Nanobody binding to a DUF6440 domain

The site on this DUF6440 domain-containing protein from Bacillota mixes opposite kinds of chemistry. Its strands place greasy isoleucines and a valine among glutamates and histidines, while the neighbouring loops carry both positive and negative charges. A binder has to cover the nonpolar patches without leaving buried polar groups short of partners.

Target sequence: MFKKDSDKNKDSKKRFEEIHSENGVANGNRIIVDNETGVHYLFSWSGYSGGITPLLDKDGKPTIKPINE

Starting nanobody (VHH): QVQLQESGGGLVQAGGSLRLSCTVSGRTSSIYALGWFRQAAGKGREFVAAMYWSTGSAYHTDSVKGRFTISKDSAKNTMYLQMNSLKPEDTAVYYCAHPKSYSITTRPEDYDNWGQGTQVTVSS

Folding the sequences together gives this model.
């Protein structure tokens, strides 16, 4: 194994990672994290329409994960 | 609401290993991420590691990086913490926790479901 994968560092290779999805028949929500900034995004779609926004917490601030040094 | 139960704690000599388990029950379809925290006597809860449940992607605090490995078995609804090269400063009650949101985060106040804890004692 060329990469010394502690599973804790594997995600550094993939900048945008989908960590959650919810799908209806013709709609859905996805949570995507930017592994460079730690910022989570909500992508919401219905039919052919969709939008993306930073995922905000209850205080209106972006939800941010910690980033490896 | 999910229910969390830790196990696998114990007494071990410095340099030794332990594997902690966190079994999840209840509304397991609402698991987005799980984390490990620890609390030494007289101190607050300190972040150890966390993972996104769907992908298994993880983050470890610097003081355990390279020694501790978080993992999961989705079929058993169980998260693990493999603890190698243990040091006396790793002595604490270890808790698993579920965050209030979709994010892994290092702040205890961002978590709203906690296990009962399992004691890890590392003797010199």
């Amino acid at each position: 194994m060329f990469k010394k994968d502690s599973d804790k560092n594997k995600d550094s290779k993939k900048r945008f990672e989908e960590i959650h999805s919810e799908n209806g028949v013709a709609n859905g929500n996805r949570i995507i994290v930017d592994n460079e900034t730690g910022v989570h995004y909500l992508f919401s779609w219905s039919g052919y329409s969709g939008g993306i926004t930073p995922l905000l917490d209850k205080d209106g601030k972006p939800t941010i994960k910690p980033i490896n040094e | 609401q999910v229910q969390l139960q830790e196990s696998g704690g114990g007494l071990v000599q410095a340099g030794g290993s332990l594997r902690l388990s966190c079994t999840v029950s209840g509304r397991t379809s609402s698991i987005y991420a799980l984390g490990w925290f620890r609390q030494a006597a007289g101190k607050g809860r300190e972040f150890v590691a966390a993972m996104y449940w769907s992908t298994g992607s993880a983050y470890h605090t610097d003081s355990v990086k390279g020694r501790f490995t978080i993992s999961k078995d989705s079929a058993k609804n169980t998260m693990y913490l493999q603890m190698n090269s243990l040091k006396p400063e790793d002595t604490a009650v270890y808790y698993c926790a579920h965050p209030k949101s979709y994010s892994i985060t290092t702040r205890p106040e961002d978590y709203d479901n906690w296990g009962q804890g399992t004691q890890v004692t590392v003797s010199s």

All structures and binding changes here are computed, and none is confirmed by measurement. Residues are numbered sequentially along each chain, with no antibody numbering scheme. Each step mutates the reference, meaning the best binder so far, and is judged against it.

Step 1. Y52V replaces a CDR2 tyrosine that lies against target Ile19, Val33, His40 and Lys65 and hydrogen-bonds to His40. Here is the prediction for Y52V: binding is down. No reliable bound arrangement emerges, but valine probably lacks the reach to span these residues, and it has no hydroxyl for His40.

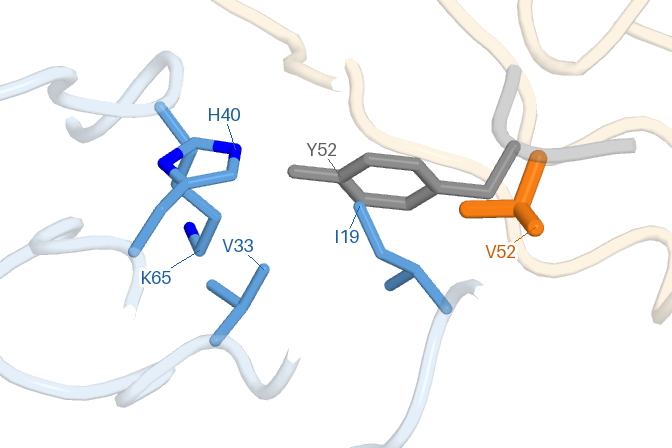
Y52V near target Ile19, Val33, His40 and Lys65, with the old side chain gray, the new one orange and target residues blue. Throughout, dashed lines are the polar contacts of just the one model drawn; the text goes by what most predictions agree on, which may be fewer bonds.

Step 2. Y52A trims the same tyrosine, with its packing and His40 bond, to a methyl group. Adding Y52A to the binder is expected to make binding weaker. The complex is again uncertain, and losing the ring plausibly leaves a gap over target Ile19 and Val33.

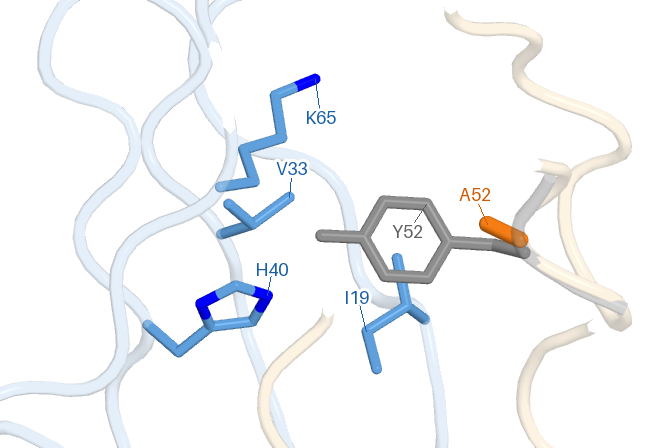
Y52A, overlaid on the earlier pose, with target Ile19, Val33, His40 and Lys65.

Step 3. Y52M puts a long, flexible side chain where the tyrosine meets those four target residues. The short version for Y52M: likely worse binding. With no dependable structure, we can only infer that greasy bulk is no substitute for a flat ring with a polar tip.

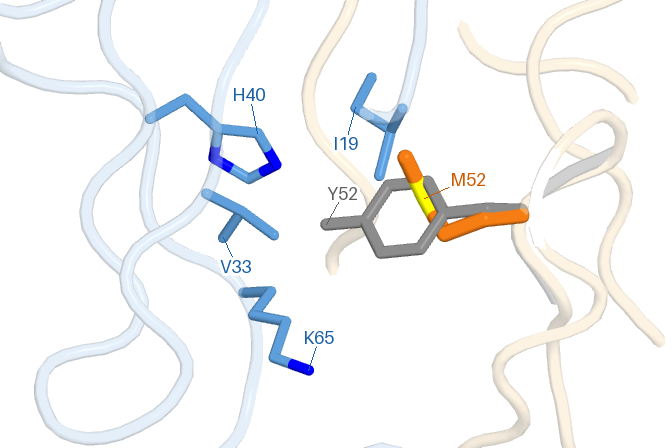
Y52M, overlaid on the earlier pose, with target Ile19, Val33, His40 and Lys65.

Step 4. S57A removes the CDR2 hydroxyl that hydrogen-bonds to target Glu17. Against the target, the S57A variant is predicted to perform worse than the reference. Its placement is unresolved, but so small a change suggests that the bond to the carboxylate matters.

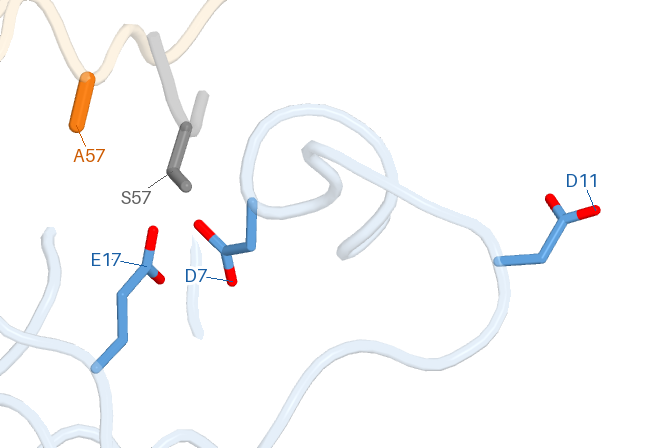
S57A with target Asp7, Asp11 and Glu17.

Step 5. T55Y enlarges a CDR2 threonine that hydrogen-bonds to target Glu17 and rests on Glu17 and Ile19. Under T55Y, the modelled interaction is disfavoured. No trustworthy pose results; the ring may be too large to sit this close to the strand.

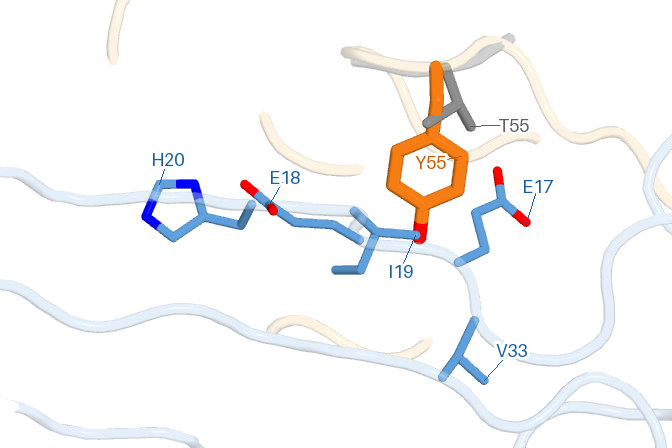
T55Y, overlaid on the earlier pose, with target Glu17, Glu18, Ile19, His20 and Val33.

Step 6. A33I adds bulk at a CDR1 position with no lasting target contact. Predicted affinity with A33I improves on the reference. Ile33 makes no stable contact either. Elsewhere, binder Ile104 moves from target Lys65 to Pro66, and binder Thr106 leaves Pro66. These changes do not clearly explain the gain, though the isoleucine might brace the binding loops. A33I is carried forward.

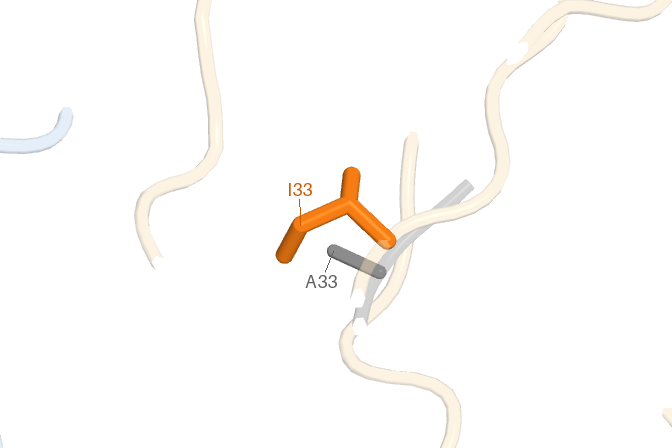
A33I, with no target residue close enough to draw.

Step 7. Y52H swaps in a smaller aromatic ring for the tyrosine, which now touches target Ile19, Val33 and Lys65 and still bonds to His40. The computed call for Y52H: binding is sharply down. No convincing complex forms in the model. Together with valine, alanine and methionine, this suggests that the position needs tyrosine's particular combination of length, ring surface and hydroxyl.

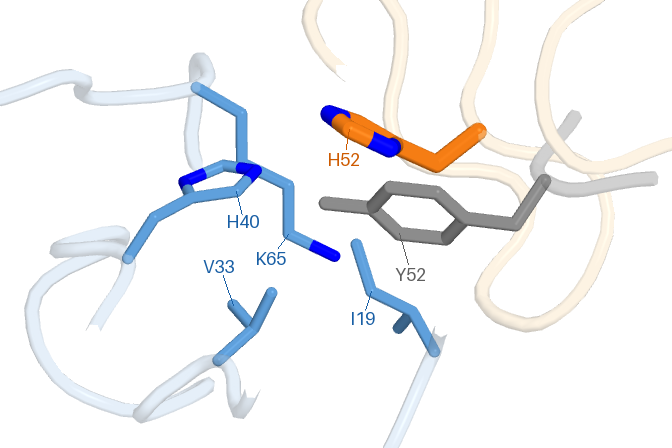
Y52H with target Ile19, Val33, His40 and Lys65.

Step 8. S54Q lengthens a CDR2 serine that hydrogen-bonds to the backbone of target Ile19. Adding S54Q should leave predicted binding about the same. Gln54 leans on target His20 and bonds to the Ser21 backbone. Binder His60 and Asp62 gain bonds to target Asn68, and Tyr52 trades packing on Val33 for His40, but binder Thr55 loses Glu17. Gains and losses may cancel, and the reference keeps serine.

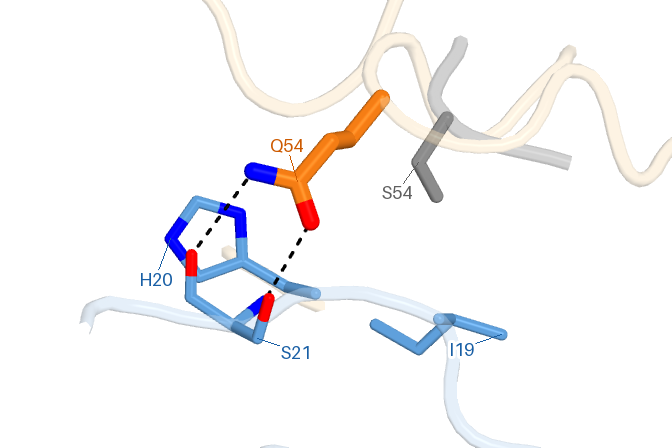
S54Q with target Ile19, His20 and Ser21.

Step 9. I104A shortens a CDR3 isoleucine that sits against target Pro66. The short version for I104A: likely better binding. Ala104 has no persistent target contact, and the nanobody shifts. Binder Tyr32 now reaches target Ile19, Tyr52 packs against His40, and Tyr59 gains Lys65 while releasing Asn68. Removing bulk seems to let these tyrosines settle more favourably. The reference becomes A33I+I104A.

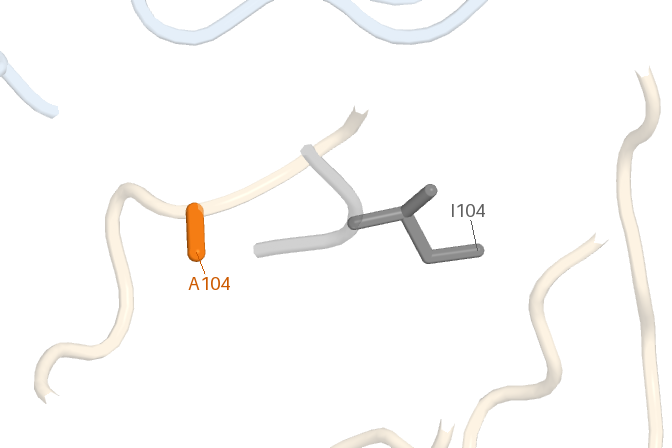
I104A, with the old binder overlaid on the new pose and no target residue close enough to draw.

Step 10. S57L replaces the serine bonded to target Glu17 with a branched hydrocarbon. The S57L variant is predicted to perform far worse than the reference. Its binding mode is uncertain. Like alanine, leucine cannot bond to the carboxylate, which is the likely shared problem, and it may also crowd the site.

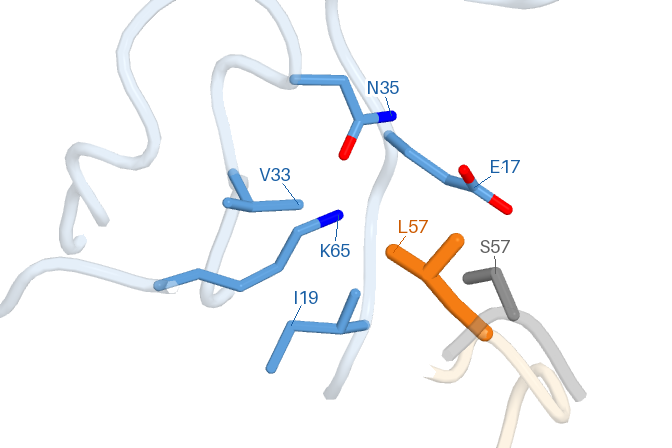
S57L with target Glu17, Ile19, Val33, Asn35 and Lys65.

Step 11. Y59H changes a CDR2 tyrosine lying along target Lys65 and Pro66. Under Y59H, the modelled interaction is strongly disfavoured. The model offers no firm placement. Proline and the hydrocarbon stem of lysine both pack well on broad aromatic faces, and the smaller, more polar histidine probably serves them poorly.

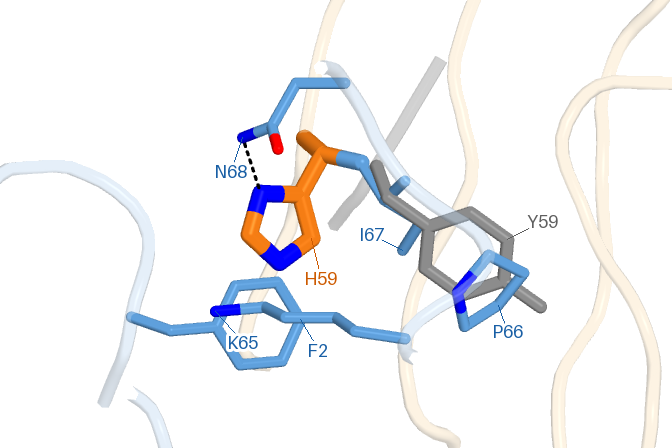
Y59H with target Phe2, Lys65, Pro66, Ile67 and Asn68.

Step 12. R107S removes a CDR3 arginine that forms a salt bridge with target Asp59 but sits near the like charge of Lys58. Predicted affinity with R107S shows no real departure from the reference. Ser107 holds no regular contact, so an attraction and a repulsion may have disappeared together. Arginine stays.

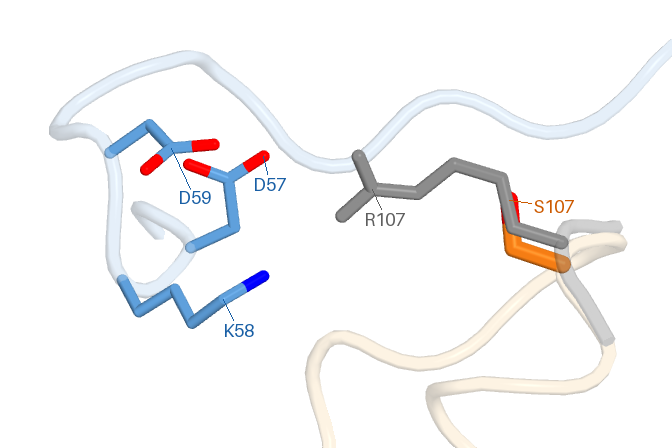
R107S with target Asp57, Lys58 and Asp59.

Step 13. L34M alters a CDR1 leucine that has no sustained contact with the target. The computed call for L34M: binding is flat. Met34 also stays out of the interface, and one nonpolar side chain presumably fills the space about as well as the other. Leucine stays.

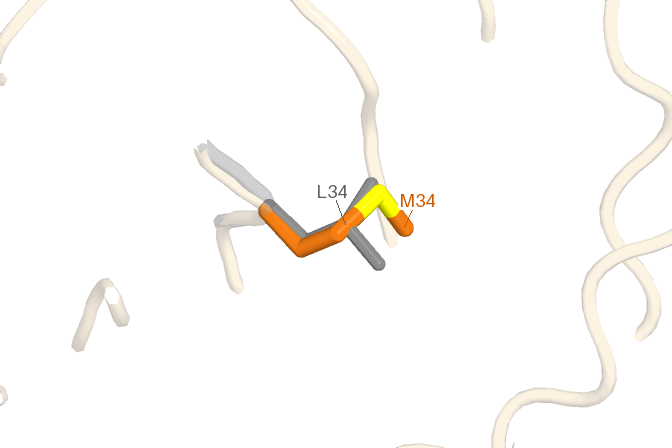
L34M, with no target residue close enough to draw.

Step 14. Y102F removes the hydroxyl from a CDR3 tyrosine that hydrogen-bonds to target His20 and Glu22 and presses against His20 and Ile31. Adding Y102F is expected to make binding weaker. Phe102 keeps Ile31 and picks up target Leu55, but loses His20 and Glu22, while binder Tyr32 loses target Ile19. The new greasy contact apparently cannot repay the lost polar anchoring.

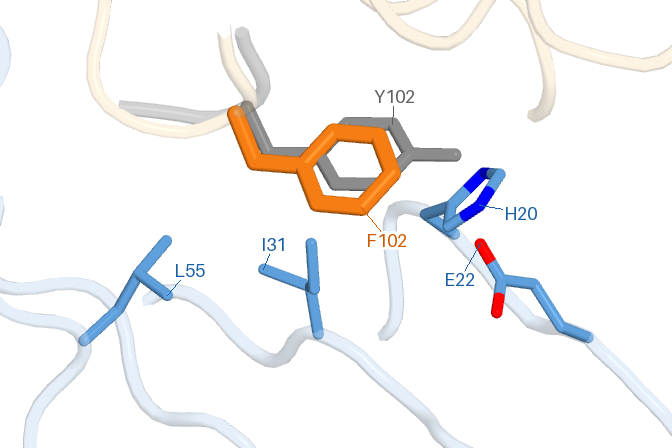
Y102F with target His20, Glu22, Ile31 and Leu55.

Step 15. S103L enlarges a CDR3 serine tucked against target Asp57 and Thr63. The short version for S103L: likely much worse binding. No credible pose is found. A bulky hydrocarbon may crowd this polar loop and shield the aspartate from water.

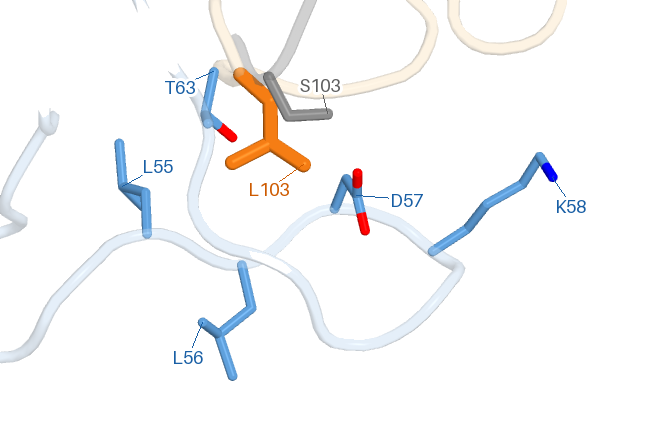
S103L with target Leu55, Leu56, Asp57, Lys58 and Thr63.

Step 16. S54Q is now made on the A33I+I104A reference, where the serine still bonds to the backbone of target Ile19. This variant is predicted to perform better than the reference. Gln54 again lies on target His20 and bonds to the Ser21 backbone, and this time it also hydrogen-bonds to His20. Binder Thr55 again loses Glu17. Only I104A separates this background from that of step 8, so the shifted pose may position the amide better. S54Q is kept.

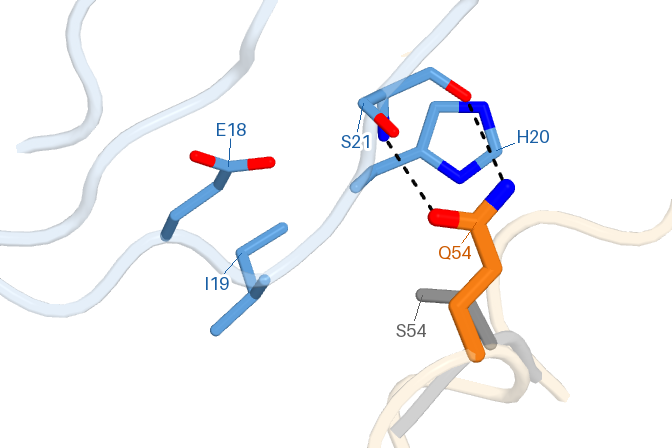
S54Q with target Glu18, Ile19, His20 and Ser21.

The best design overall is A33I+S54Q+I104A. It is predicted to bind far better than the starting nanobody, although its modelled interface is only moderately certain.

Final sequence: QVQLQESGGGLVQAGGSLRLSCTVSGRTSSIYILGWFRQAAGKGREFVAAMYWQTGSAYHTDSVKGRFTISKDSAKNTMYLQMNSLKPEDTAVYYCAHPKSYSATTRPEDYDNWGQGTQVTVSS

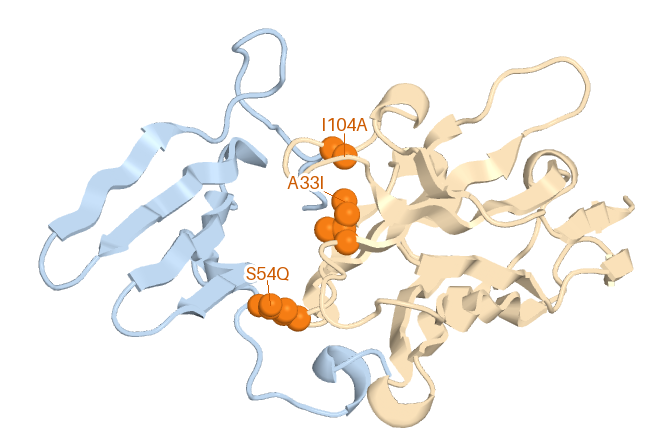
The final complex, with the target pale blue, the binder pale orange and side chains that differ from the start shown as orange spheres.

For this target, the predictions favour tyrosines that cover nonpolar surface, supported by well-placed hydrogen bonds. Binder Tyr52 spans target Ile19 and Lys65 and bonds to His40, Tyr59 covers Lys65 and Pro66, and Tyr102 covers His20 and Ile31 while bonding to Glu22. Binder Tyr32 also covers Ile19, His20 and Ile31, though it is never varied.

Around these rings, the predictions favour small polar side chains: Ser57 for target Glu17, Thr55 beside Ile19, and Ser103 against Asp57. Isoleucine at binder position 33 and alanine at 104 seem to help indirectly, and glutamine at 54 helps once Ala104 is present. Binder positions 34 and 107 tolerate the substitutions tried. The changes to avoid are shrinking the rings at 52 and 59, removing the hydroxyls at 57 and 102, and placing large hydrophobic side chains at 55, 57 or 103.